Substitutions in a minibinder against a bacterial DsrE family protein

Target, a bacterial DsrE family protein: MKKVAVVVRDPGRQYEALRSALGCLLEDHQVSYVVLHEEIKPDEAFSDNLGFLEEMEGRRYSNNPANAEKYDFTLLGLPEIGELLREQEIIIPF

Starting binder: MEIVDVKRDDDVFTFTLDDGSKLIVDKKNKTVSGADISGVYKYVALFMIFQRLKEVIDDREEAIENAREIADVIYN

Predicted complex (target, then binder):
């Protein structure tokens, strides 16, 4: 078990990042899925995979309030995200 | 790229990709043939494989274990 953060800045890669986070959970890692800046635009597959992330006890964070209000992300500002990332053993950027 | 189907014959798994190509993984003999997905990030592939394995393996933990083994064959 390792602490892993999957961090996505590119909105075109948000889904790919989510699937990577799920793969890390399947390897029994403690996973934080962090979406920076851009609101997600989930289709059915994206929404199902967010549900699976929660089922596997993955965590979801964003600095965009819309993600927190609409999609159950935990709202963290950039300084708090910085503190989160300092605690991680592995950071996978997208 | 998406994996859209899987067929299992004993230890041999045949995955169908969205372009119609086949990825054939023999878990016992540790061989891979057909489509080349080595350019896909390992954790993305692992999850896609797991999602299909749930269609042919009822037990969730067994499906996870098989997905790990198959991904190991593909990426190692």
């Amino acid at each position: 078990m390792k602490k892993v953060a999957v961090v996505v800045r590119d909105p075109g890669r948000q889904y790919e990042a989510l699937r990577s986070a799920l793969g890390c959970l399947l390897e029994d890692h403690q996973v934080s899925y962090v979406v920076l800046h851009e609101e997600i635009k989930p289709d059915e597959a994206f929404s199902d995979n967010l549900g699976f992330l929660e089922e596997m006890e993955g965590r979801r964070y964003s600095n965009n309030p819309a993600n927190a209000e609409k999609y159950d992300f935990t709202l963290l500002g950039l300084p708090e995200i910085g503190e989160l990332l300092r605690e991680q053993e592995i950071i996978i950027p997208f | 790229m998406e994996i859209v189907d899987v067929k299992r014959d004993d230890d041999v798994f045949t995955f169908t990709l969205d372009d119609g190509s086949k990825l054939i993984v023999d878990k016992k003999n540790k061989t891979v043939s057909g489509a080349d997905i080595s350019g896909v990030y390992k954790y993305v592939a692992l999850f896609m494989i797991f999602q299909r394995l749930k269609e042919v393996i009822d037990d969730r933990e067994e499906a996870i274990e098989n997905a790990r083994e198959i991904a190991d064959v593909i990426y190692n």

The structures and effects described here are model predictions, plausible but untested by experiment.

The first mutant changes binder tyrosine 43 to phenylalanine. This first-helix tyrosine lies against target Ser20, Gly23, Cys24, Glu27 and Ile92. Relative to the starting design, our reference until a mutant improves on it, predicted binding is weaker. Phenylalanine keeps the same neighbors, which suggests the site prefers a ring with a polar group.

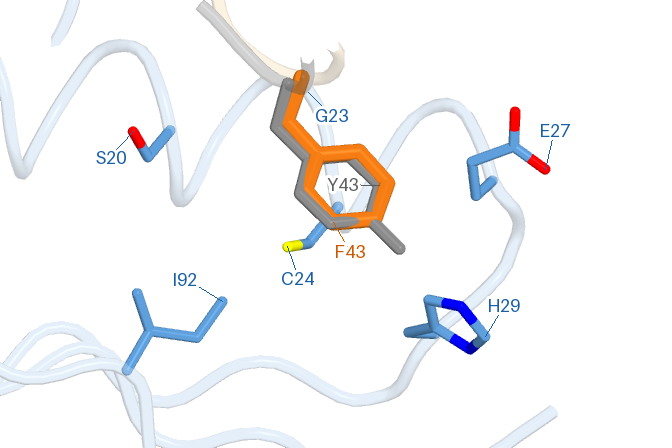
Tyrosine 43 to phenylalanine near target Ser20, Gly23, Cys24, Glu27 and Ile92, with the old side chain gray, the new one orange and target residues blue. The close-ups each come from a single predicted structure, whose polar contacts are dashed; the text counts only contacts that most of the models share.

Next, leucine 46 to lysine replaces a side chain touching target Gly23, Leu26 and Glu27. My read is a loss in predicted affinity. Lysine forms a salt bridge with Glu27 but leaves Gly23, and binder Phe47 loses target Leu26. The charge pair apparently cannot repay the lost packing.

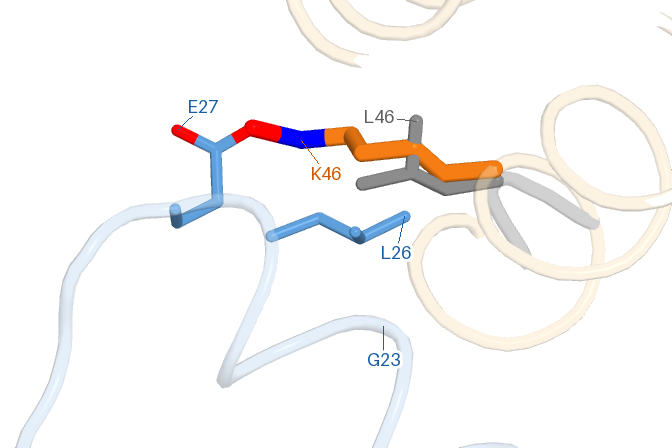
Leucine 46 to lysine beside target Gly23, Leu26 and Glu27.

Methionine 1 to glutamate comes with arginine 60 to isoleucine. The methionine has no lasting target contact, while the second-helix arginine pairs with target Glu55. This mutant is predicted to bind less strongly than the reference. Neither new residue holds on to the target. The missing salt bridge is a plausible cause, but the substitutions are not tested separately.

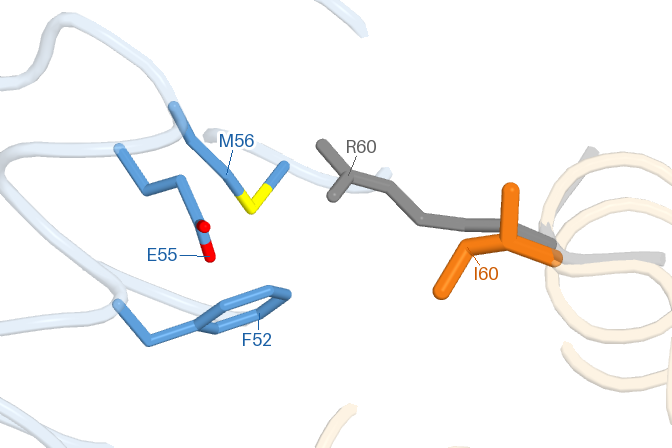
Arginine 60 to isoleucine near target Phe52, Glu55 and Met56.

Arginine 68 to methionine alters a second-helix residue that hydrogen-bonds to the backbone of target Leu26. In the model it matches the reference, which stays unchanged. Methionine rests against target Glu27 instead, while binder Arg60 gains target Phe52 and binder Phe47 loses Leu26. These exchanges may roughly cancel.

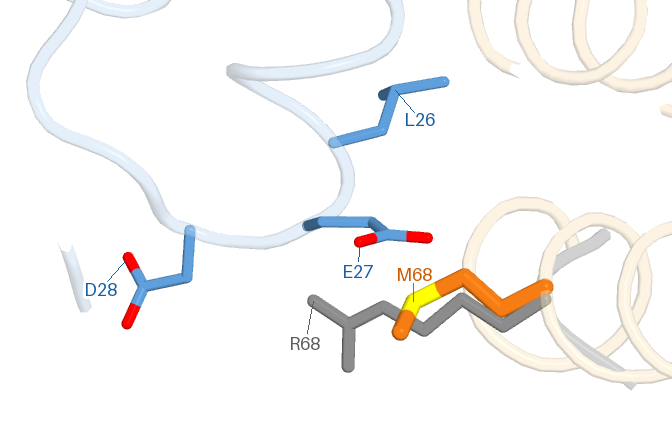
Arginine 68 to methionine beside target Leu26, Glu27 and Asp28.

Tyrosine 43 to histidine is paired with glutamine 51 to lysine. The tyrosine spans the patch around target Ser20 and Gly23, and the glutamine only grazes target Asn49. The mutant is predicted to bind better and becomes the reference. Histidine covers less surface but hydrogen-bonds to Ser20, while lysine hydrogen-bonds to Asn49 and lies against target Phe52. Binder Glu2 also gains a hydrogen bond to target Tyr15, and binder Met1 a backbone one to target Arg19. The added polar contacts likely help, though neither substitution can be credited alone.

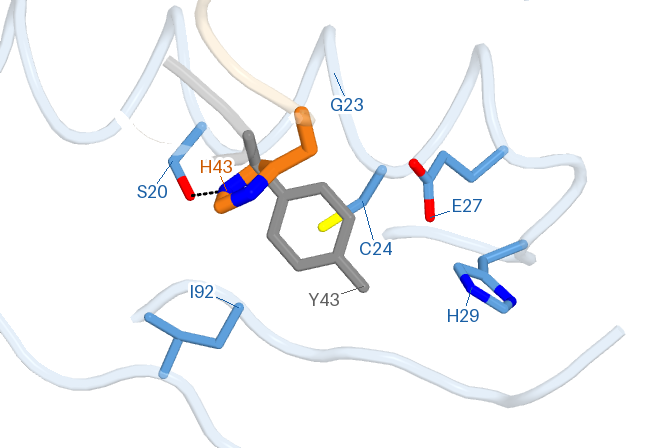
Tyrosine 43 to histidine near target Ser20, Gly23, Cys24, Glu27 and Ile92.

Phenylalanine 47 to valine changes the first-helix residue nestled among target Arg19, Leu22, Leu26, Asn49 and Phe52. I read the prediction as a large loss in affinity. The model cannot place this binder reliably, presumably because valine is too short to fill that largely nonpolar site.

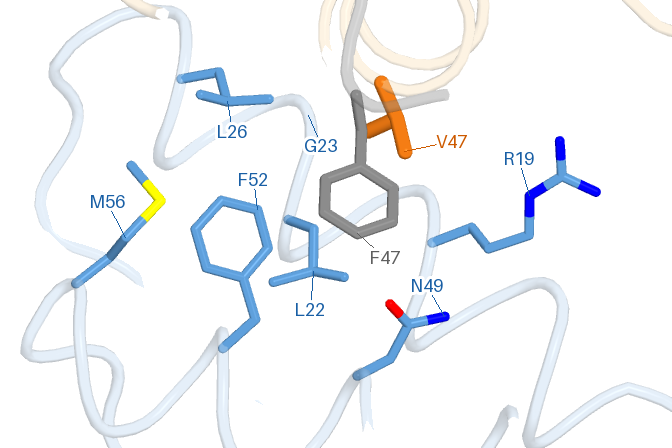
Phenylalanine 47 to valine among target Arg19, Leu22, Leu26, Asn49 and Phe52.

Glutamate 2 to methionine replaces a loop residue that pairs with target Arg19 and both touches and hydrogen-bonds to target Tyr15. The mutant is expected to bind far less strongly. Again no dependable binding arrangement emerges. Methionine has the reach but no charge, so the loop may have lost its polar tether.

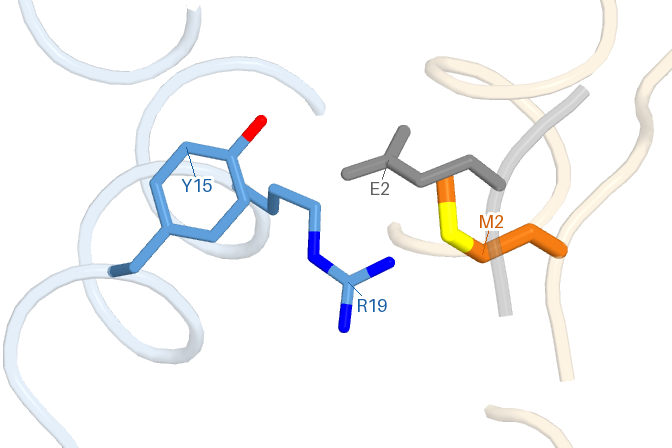
Glutamate 2 to methionine beside target Tyr15 and Arg19.

Valine 44 to leucine enlarges a side chain set against target Arg19 and Ser20. It falls far short of the reference in predicted binding. Leucine touches the same residues, but binder Met1 loses its hydrogen bond to Arg19 and binder Glu2 leaves target Tyr15. The extra bulk may nudge the binder's N-terminus out of place.

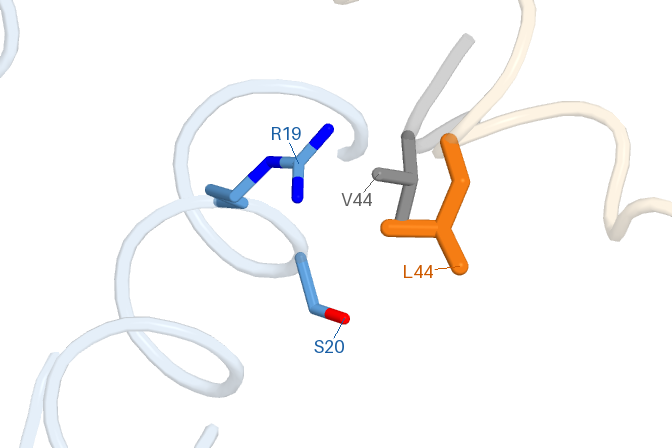
Valine 44 to leucine against target Arg19 and Ser20.

Tyrosine 41 to glutamate concerns a loop residue that touched target Ser20, Ile92 and Phe94 at the start but has no lasting contact in the current reference. Relative to that reference, the mutant is expected to bind better, and it is carried forward. Glutamate makes no stable contact either, so the contacts leave this gain unexplained.

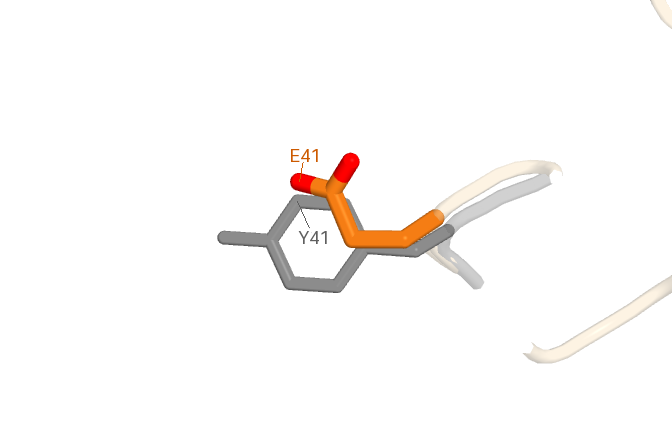
Tyrosine 41 to glutamate, with no target residue close enough to draw.

Phenylalanine 47 to tyrosine comes with methionine 48 to valine. The phenylalanine sits between target Arg19, Leu22, Leu26, Asn49 and Phe52, and the methionine leans on Arg19. My read is a steep drop in predicted affinity. Tyrosine hydrogen-bonds to Asn49 but loses Leu26 and Phe52, and valine hardly reaches Arg19. Binder Met1, Glu2 and His43 also lose hydrogen bonds. An ill-fitting hydroxyl, the shorter side chain at 48, or both could be responsible.

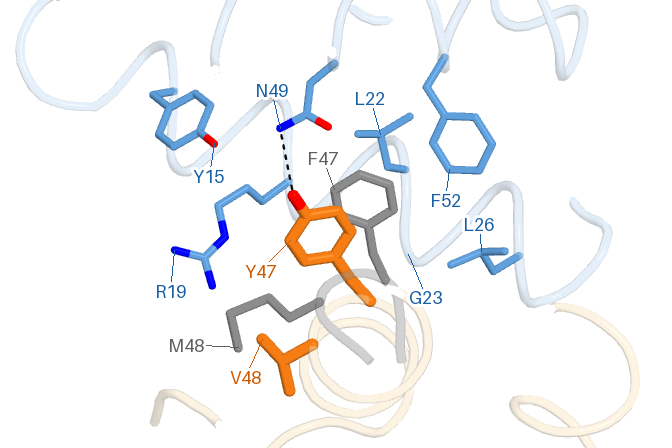
Phenylalanine 47 to tyrosine and methionine 48 to valine near target Tyr15, Arg19, Leu22, Leu26, Asn49 and Phe52.

Methionine 1 to tyrosine changes a residue that now hydrogen-bonds to target Arg19 through its backbone. This mutant is predicted to bind much less strongly. That bond survives and some new contacts appear, but binder His43 loses its hydrogen bond to target Ser20, binder Lys51 leaves target Phe52, and binder Lys54 loses its salt bridge to target Glu55. The binder seems to settle differently, though the local contacts do not show why.

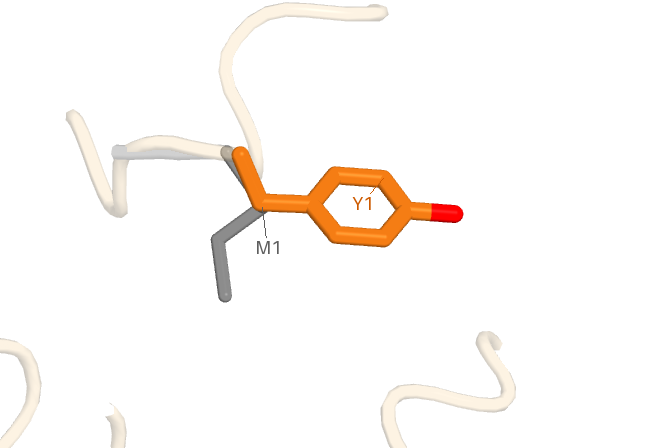
Methionine 1 to tyrosine, with no target residue close enough to draw.

Phenylalanine 47 to histidine swaps the ring that touches target Leu22, Leu26, Phe52 and their neighbors. It greatly underperforms the reference in the prediction. No trustworthy placement is found, perhaps because a smaller, polar ring suits these hydrophobic surroundings poorly.

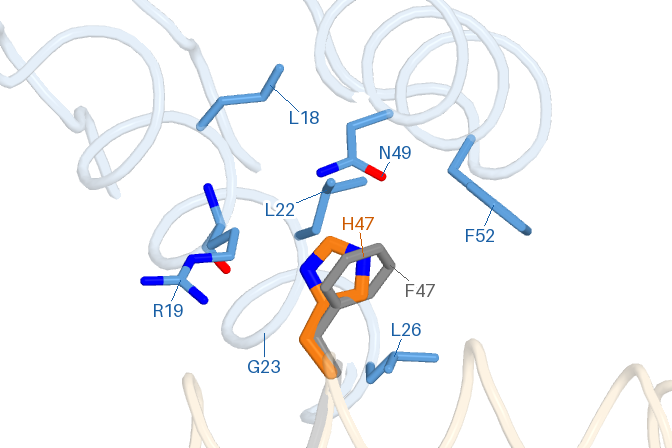
Phenylalanine 47 to histidine, laid onto the earlier design's pose, among target Arg19, Leu22, Leu26, Asn49 and Phe52.

Histidine 43 to tyrosine is combined with isoleucine 64 to phenylalanine. The histidine hydrogen-bonds to target Ser20 and touches Gly23 and Cys24, while the second-helix isoleucine meets target Leu26. The mutant is predicted to bind far worse than the reference. Tyrosine regains its broad footprint without that hydrogen bond, and phenylalanine extends to target Glu27. Meanwhile binder Leu46 and Phe47 both lose Leu26. The larger rings may crowd the interface, but their shares cannot be separated.

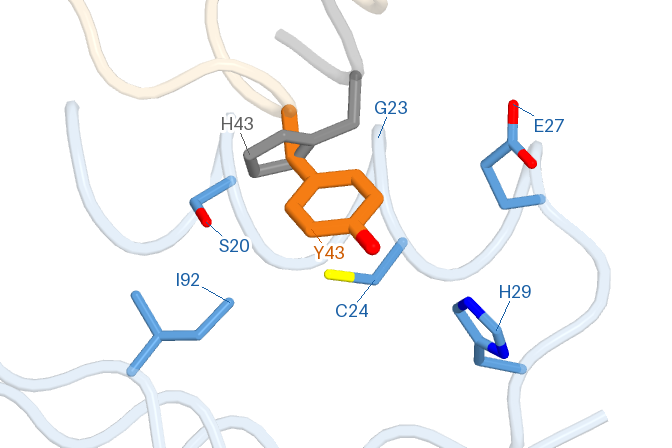
Histidine 43 to tyrosine near target Ser20, Gly23, Cys24, Glu27 and Ile92.

Phenylalanine 47 to leucine puts an aliphatic side chain where the ring meets target Arg19, Leu22, Leu26, Asn49 and Phe52. I read this as a large predicted loss in affinity. Leucine keeps Arg19, Leu22 and Leu26 but misses Asn49 and Phe52, and binder Met1 and Glu2 lose hydrogen bonds. Hydrophobicity alone seems insufficient without the ring's reach and shape.

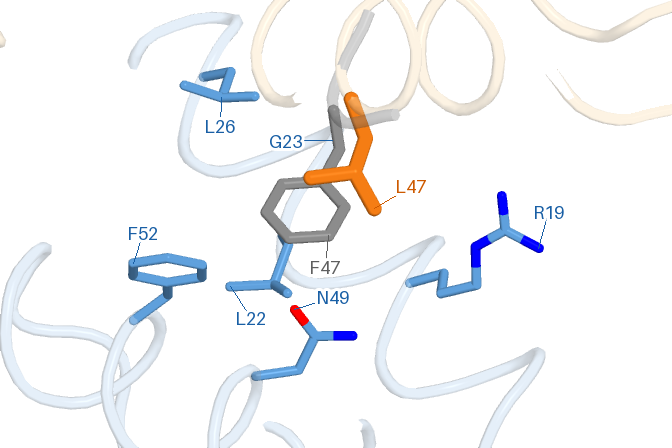
Phenylalanine 47 to leucine among target Arg19, Leu22, Leu26, Asn49 and Phe52.

Phenylalanine 50 to tyrosine adds a hydroxyl to a first-helix ring lying on target Leu26 and Phe52. The mutant is predicted to bind more strongly and becomes the reference. Tyrosine keeps those partners, while binder Phe47 gains target Met56 and binder His43 loses target Cys24. No new hydrogen bond appears, so the benefit may come from subtly better seating of Phe47.

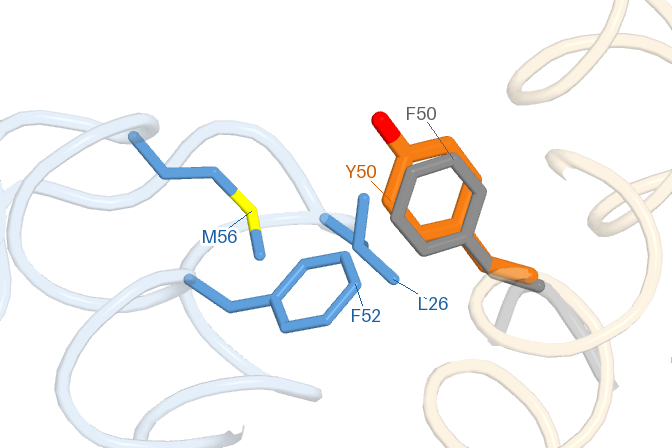
Phenylalanine 50 to tyrosine beside target Leu26, Phe52 and Met56.

Glutamate 2 to arginine reverses the charge of the residue engaging target Tyr15 and Arg19. Its predicted binding matches the reference, and it is not kept. Arginine still lies against Tyr15, without the hydrogen bond, and forms a salt bridge with target Asp43 instead. Given the methionine result, a charge of either sign may serve if it finds a partner.

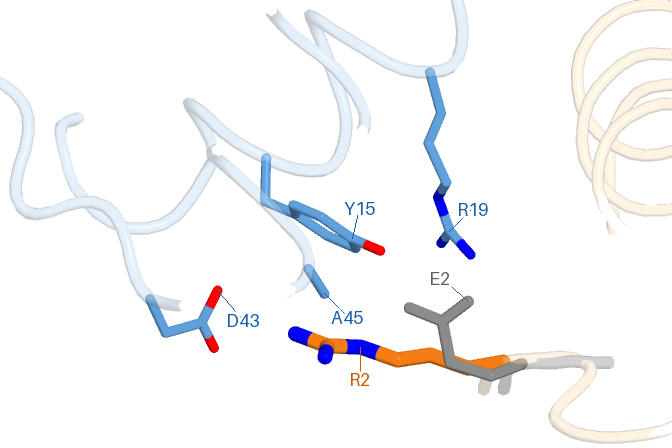
Glutamate 2 to arginine near target Tyr15, Arg19, Asp43 and Ala45.

The best design carries tyrosine 41 to glutamate, tyrosine 43 to histidine, phenylalanine 50 to tyrosine and glutamine 51 to lysine. It is predicted to bind far better than the start, with a confidently modelled interface.

Final binder: MEIVDVKRDDDVFTFTLDDGSKLIVDKKNKTVSGADISGVEKHVALFMIYKRLKEVIDDREEAIENAREIADVIYN

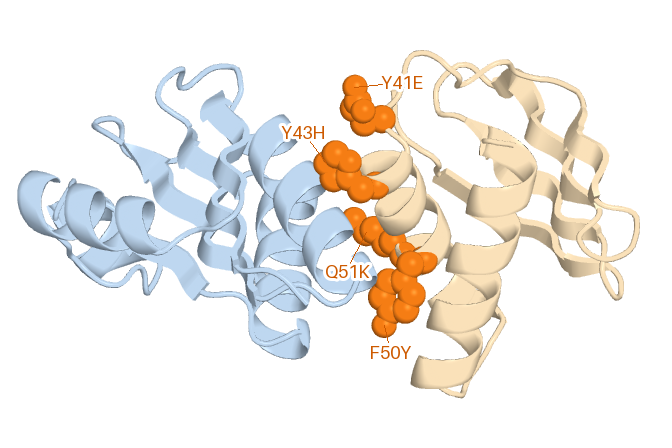
The final complex, with the target pale blue, the binder pale orange and side chains that differ from the start as orange spheres.

The predictions favor a binder built around phenylalanine at 47, filling the site formed by target Arg19, Leu22, Leu26, Asn49, Phe52 and Met56. Valine, leucine and histidine all fare badly there, as does tyrosine when paired with valine at 48. Around that ring, the model favors a compact valine at 44, leucine at 46 and tyrosine at 50, with methionine retained at 48.

At the edges, the predictions favor polar side chains with partners: histidine at 43 and lysine at 51, adopted together, for target Ser20 and Asn49, and glutamate or arginine at 2 for target Arg19 or Asp43. Binder Lys54 pairs with target Glu55, position 68 accepts arginine or methionine, and glutamate is preferred to tyrosine at 41 for no visible reason. They argue against extra bulk at 1 or 44, methionine at 2, and trading the packing at 46 for a salt bridge.